Designing a nanobody against a bacterial cyclic nucleotide-binding protein

The target is a bacterial cyclic nucleotide-binding domain-containing protein: MKQELGLLHYLDAAEVDQIGCYFARRVATEGEVLWQEGDPCDYLAFITAGRIEVKKQTEFPGRQVIVGIYGPGSIAGELCIVDGEPRAVTAVAVEPTTLITLTRTELDRLLDEHPRVGGHFLQGILGRVSLRLRKSFDRLAELF

The starting nanobody, numbered sequentially along its chain, is: EVQLVESGGGLVQAGGSLRLSCVASGIISSRSIMAWYRQPPGNERDWVATIPLSIGTYADSVKGRFTVSRDNAKNTLYLQMNSLEPEDTATYYCWDSSNSIWGQGTLVTVSS

All the structures and binding effects we discuss are computed predictions, and none is an experimental measurement.

Variant 1. T50->S, in CDR2, is predicted to be binding-neutral. Threonine here rests against target G84 and hydrogen-bonds to its backbone, and serine does both as well. The extra methyl group therefore seems dispensable. The starting design remains our baseline.

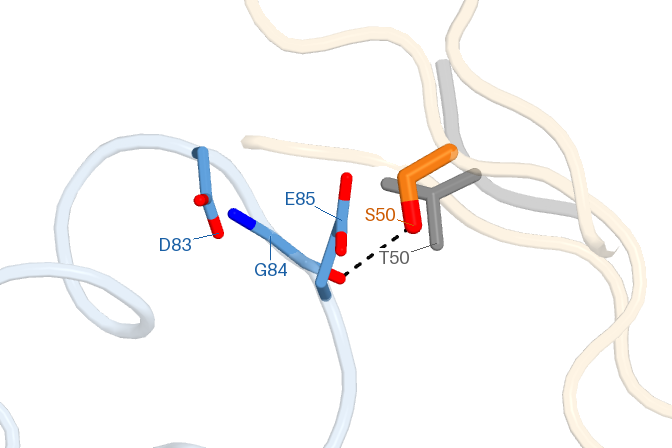
T50->S beside target D83, G84 and E85, with the old side chain in gray, the new one in orange and target residues in blue. In every panel, a dashed line is a polar contact in that particular model; the text counts only contacts that most of the models share.

Variant 2. Our model suggests that W95->M, in CDR3, hinders recognition of the target. The tryptophan lies against target P40, as do the binder's framework residues Y37 and W102. Proline stacks well on aromatic rings, and a flexible methionine is probably a poor substitute. The variant cannot be placed reliably on the target, so we keep W95.

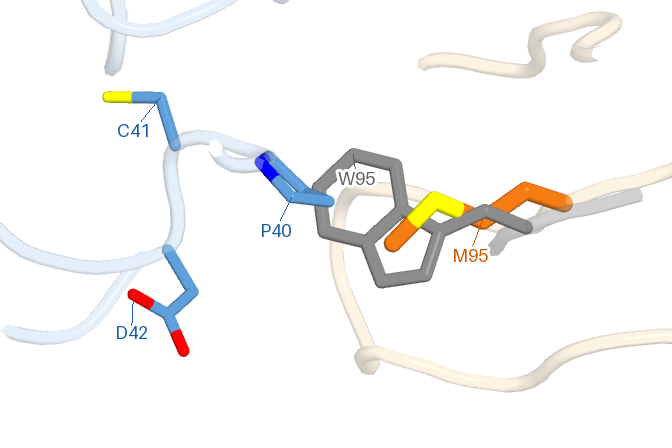
W95->M with target P40, C41 and D42.

Variant 3. With T50->S/T57->R/S98->T, the binder is predicted to hold the target more firmly. In CDR2, R57 replaces a hydrogen bond to target E85 with a salt bridge and lies along target D83 and E85, an acidic patch that suits arginine. In CDR3, T98 keeps the serine's hydrogen bonds to target T105 and D108, adds a backbone-to-backbone bond with T105 and fits more closely against D108. S50 behaves as before. Since T50->S alone is neutral, the gain probably comes from one or both of the others. All three enter the baseline.

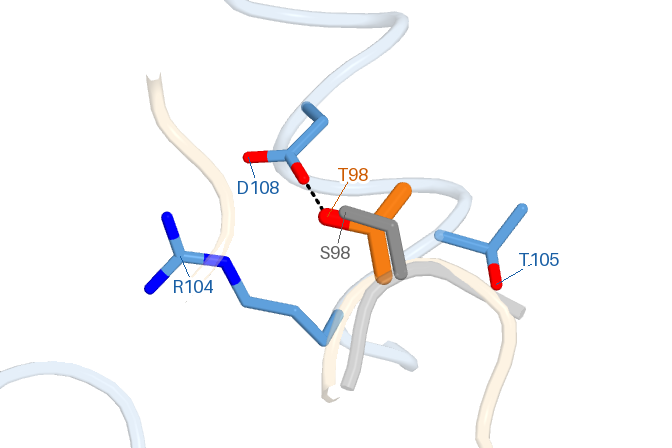
S98->T with target R104, T105 and D108.

Variant 4. R31->F/T98->S is a large predicted loss for binding. In CDR1, R31 forms a salt bridge with target D112, leans on target L111 and bonds through its backbone to target R104. Phenylalanine cannot supply that charge, while S98 gives up the methyl group we just added. The starting design tolerates S98, which casts suspicion on F31, but this variant yields no trustworthy complex and does not separate the two. We keep neither.

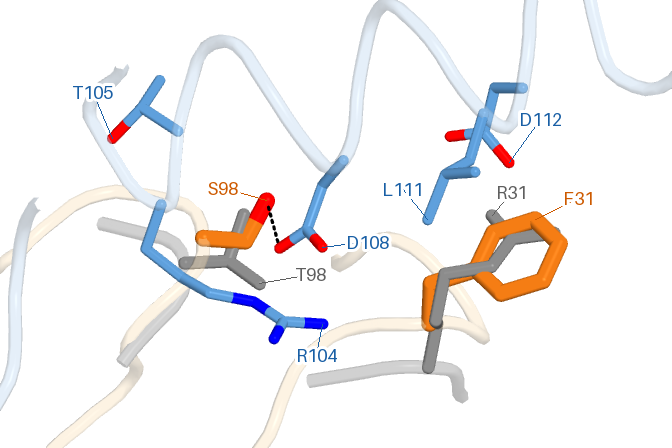
R31->F/T98->S with target R104, T105, D108, L111 and D112.

Variant 5. Our model suggests that S32->Y/S50->P severely hinders recognition. S32, in CDR1, only grazes target R104 and D108, and there may be no room for a tyrosine. Proline at 50 removes the hydroxyl that reaches the target's G84 backbone and could distort the binder's own strand. Without a dependable structure, either mutation could be responsible. The baseline stands.

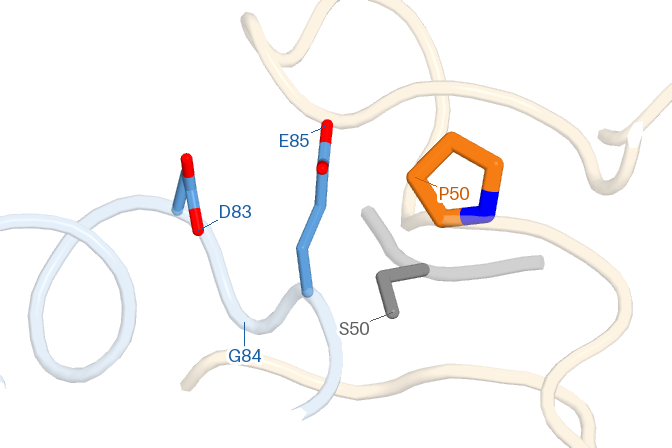
S50->P with target D83, G84 and E85.

Variant 6. With P52->V, in CDR2, the binder is expected to grip the target more firmly. The proline sits against target D83, whereas valine only brushes target V82, D83, G84 and R104. Elsewhere, binder S97 settles against target R104 and gains a backbone hydrogen bond to target T105, while binder R31 loses its contacts with target L111 and D112. This trade does not clearly explain the gain, though removing proline may let the loops settle differently. V52 joins the baseline.

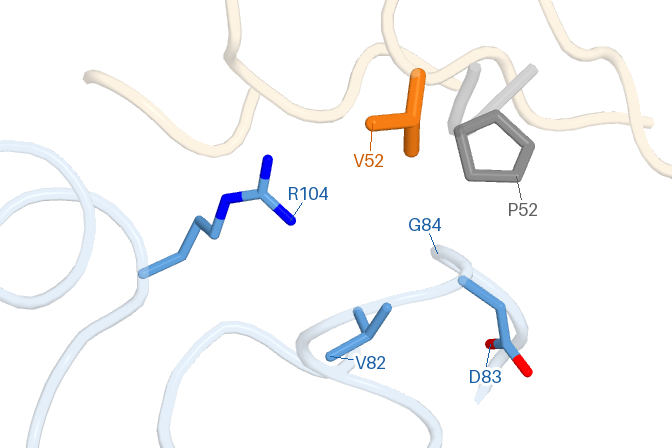
P52->V with target V82, D83, G84 and R104.

Variant 7. T98->D is predicted to be a major loss for binding. The backbone hydrogen bond to target T105 survives, but the new carboxylate sits close to target D108. Repulsion between like charges is the likely cost, and a new salt bridge from binder R57 to target D83 does not make up for it. We keep T98.

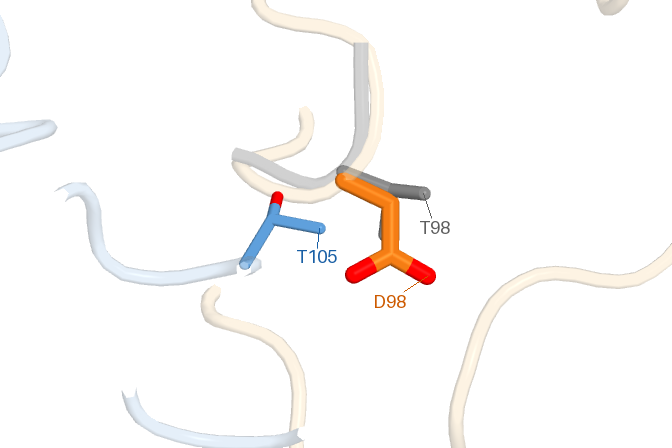
T98->D with target T105.

Variant 8. The model suggests that S50->L/W95->M/S97->T greatly impairs recognition, and it finds no convincing placement for the variant. Leucine cannot make the hydrogen bond from S50 to target G84, methionine removes the ring that covers target P40 and D42, and threonine adds a branch where S97 meets target R104. W95->M is already unfavorable alone, but we cannot tell what the others add. None is retained.

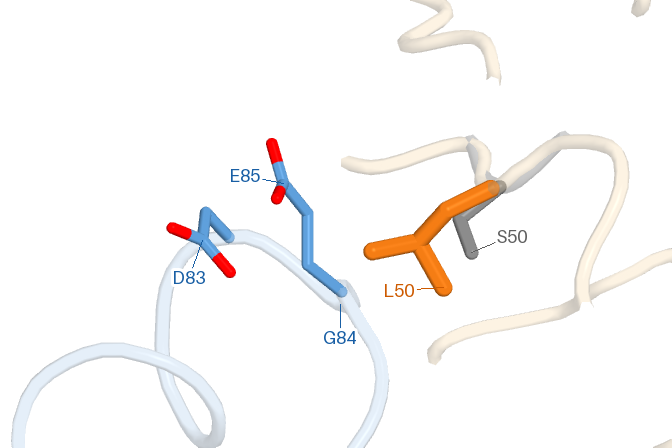
S50->L with target D83, G84 and E85, the variant laid onto the earlier design's pose.

Variant 9. With R31->K/V52->L, the binder is predicted to hold the target far less firmly. K31 preserves the charge and the backbone bond to target R104, and L52 still only skims target V82 and R104. Binder S97 loses its bond to target T105, although some contacts appear elsewhere, including binder W95 with target C41. These modest shifts do not account for so large a drop. The baseline is unchanged.

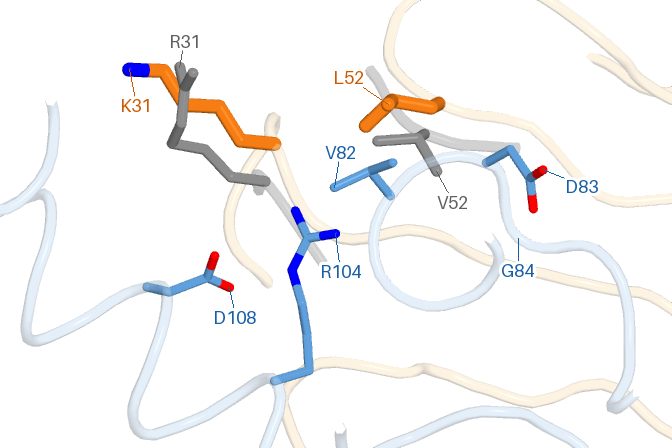
R31->K/V52->L with target V82, D83, G84, R104 and D108.

Variant 10. V52->F is a predicted loss for binding. For all its size, the ring makes only glancing contact with target V82 and R104. Binder T98 gains a hydrogen bond to target D108, but binder S97 loses its hold on target R104 and T105. As with leucine, extra bulk at 52 may nudge CDR3 out of position. Valine stays.

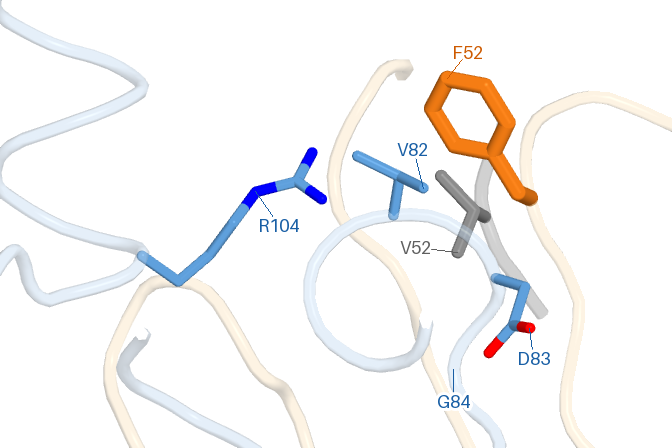
V52->F with target V82, D83, G84 and R104.

Variant 11. Our model suggests that I33->F/V52->F/S100->G sharply hinders recognition. In CDR1, I33 fits against target G84 and R104, where a phenylalanine may be too large. In CDR3, glycine removes the hydroxyl through which S100 bonds to target D42. Both accompany the already unfavorable F52, and no reliable complex emerges to apportion the damage. We discard all three.

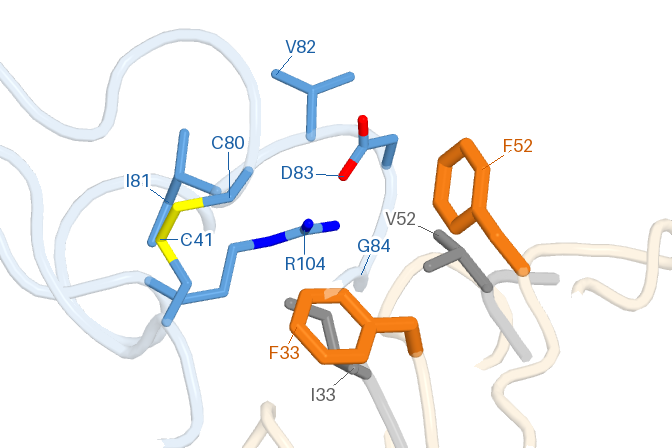
I33->F/V52->F with target C41, C80, I81, V82, D83, G84 and R104.

Variant 12. With R31->K/S97->L, the binder's predicted hold on the target is much weaker. L97 touches target C41, D42 and R104 but lacks the serine's backbone bond to target T105. K31 loses the backbone bond to target R104, and binder I33 shifts from target G84 toward V82. A greasy side chain among charged residues may be a poor trade for those bonds. Both K31 variants fare badly, but neither isolates the lysine. We stay with the baseline.

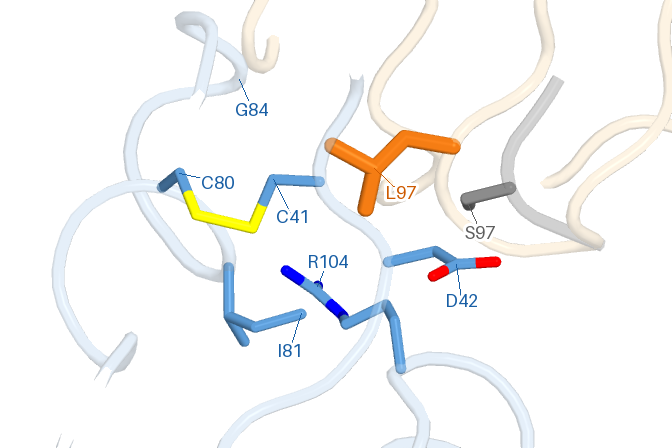
S97->L with target C41, D42, C80, I81, G84 and R104.

Variant 13. S50->R is computed to be a large loss for binding. The arginine looks well connected, with a salt bridge to target E85 and a hydrogen bond to the target's D83 backbone in place of the one to G84. However, binder R57 no longer lies along target D83 and E85, and binder S97 pulls away from target R104. The long side chain probably competes with R57 at a site better suited to something small. We keep S50.

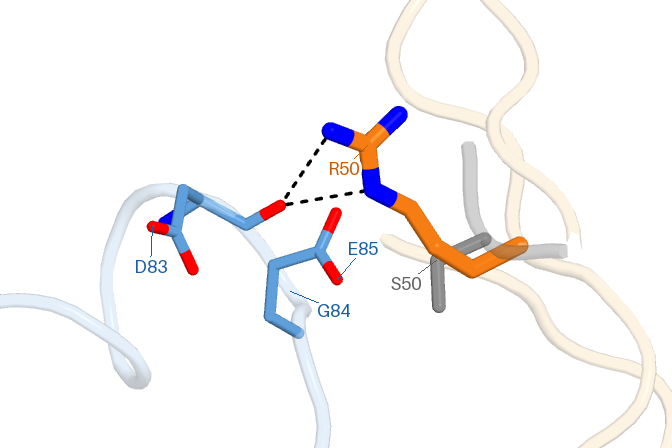
S50->R with target D83, G84 and E85.

Variant 14. The model suggests that T98->I hinders recognition. Isoleucine keeps the backbone bond to target T105 and presses against target R104 and D108. Meanwhile, binder I33 and S97 both lose contact with R104, and S97 loses its bond to T105. Taken with the aspartate result, this suggests that position 98 prefers a small, uncharged, polar residue. T98 remains.

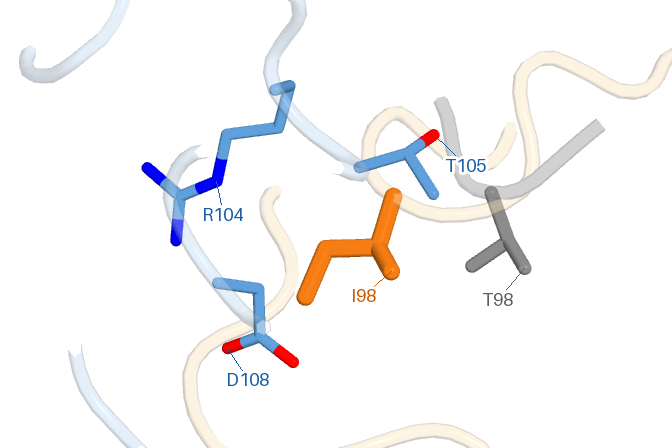
T98->I with target R104, T105 and D108.

Variant 15. With L53->G/N99->Q, the binder is predicted to hold the target more tightly. Neither position, in CDR2 and CDR3 respectively, makes steady contact with the target before or after. The difference appears at binder R31, which regains its salt bridge to target D112, rests on target D108 and hydrogen-bonds to that residue's backbone. The effect is presumably indirect, perhaps through loop shape, and we cannot credit either mutation alone. Both enter the baseline.

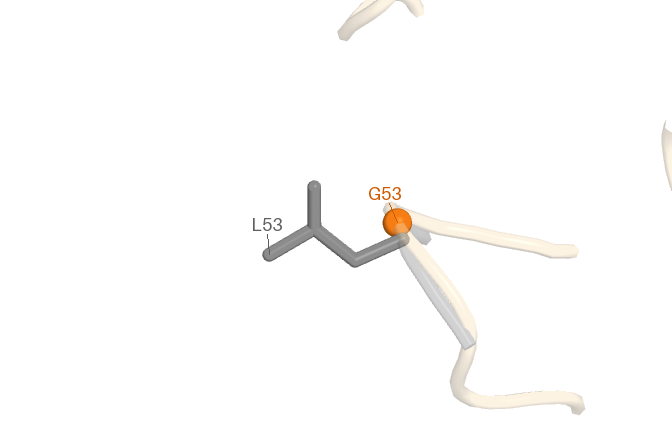
L53->G, with no target residue close enough to be drawn.

Variant 16. W95->E is a heavy predicted loss for binding, and the model cannot settle on a bound arrangement. Glutamate removes the aromatic surface over target P40 and would bring a negative charge near target D42. That could explain why it costs more than methionine does. We keep the tryptophan.

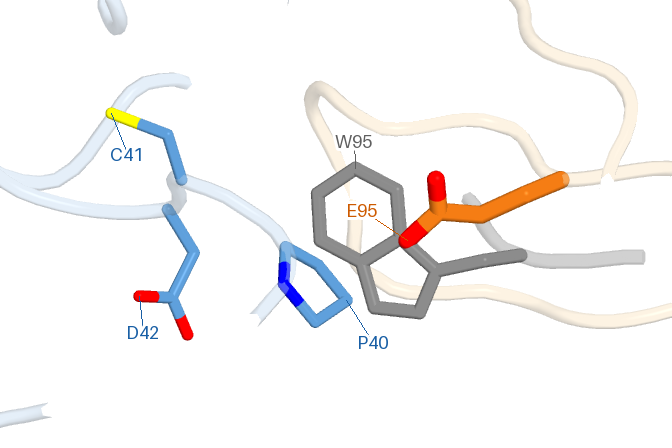
W95->E with target P40, C41 and D42.

The best design overall is variant 15, which carries T50->S/P52->V/L53->G/T57->R/S98->T/N99->Q. It is predicted to bind far better than the start, with a confidently modelled interface.

Its sequence is: EVQLVESGGGLVQAGGSLRLSCVASGIISSRSIMAWYRQPPGNERDWVASIVGSIGRYADSVKGRFTVSRDNAKNTLYLQMNSLEPEDTATYYCWDSTQSIWGQGTLVTVSS

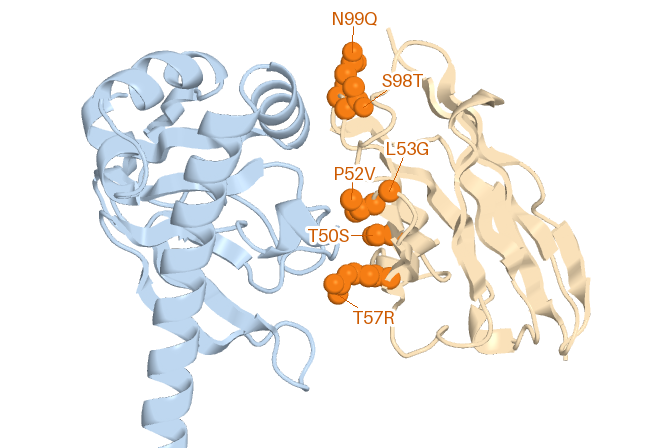
The whole final complex, with the target in pale blue, the binder in pale orange and side chains that differ from the start as orange spheres.

So what does this target want? Around the target's P40 loop, the predictions favor aromatic side chains: binder W95, flanked by Y37 and W102, with S100 bonding to target D42. Along target D83 to P86, they favor a small hydroxyl at binder position 50 for the G84 backbone and an arginine at 57 for E85, with binder I33 and W47 supplying nonpolar contact. Across target R104 to D112, they favor binder R31 reaching D112, and small polar residues at 97 and 98 that sit close to R104 and T105. At binder position 52, a compact valine does best among those tried.

The predictions argue against acidic residues at binder positions 95 and 98, which face target aspartates, against giving up the ring at 95, and against bulky side chains at 50, 52 and 98. Replacing R31 or enlarging S32, I33 or S97 also looks risky, though those mutations appear only in combinations. Judge each new contact by what it displaces, and remember that residues away from the interface can matter too.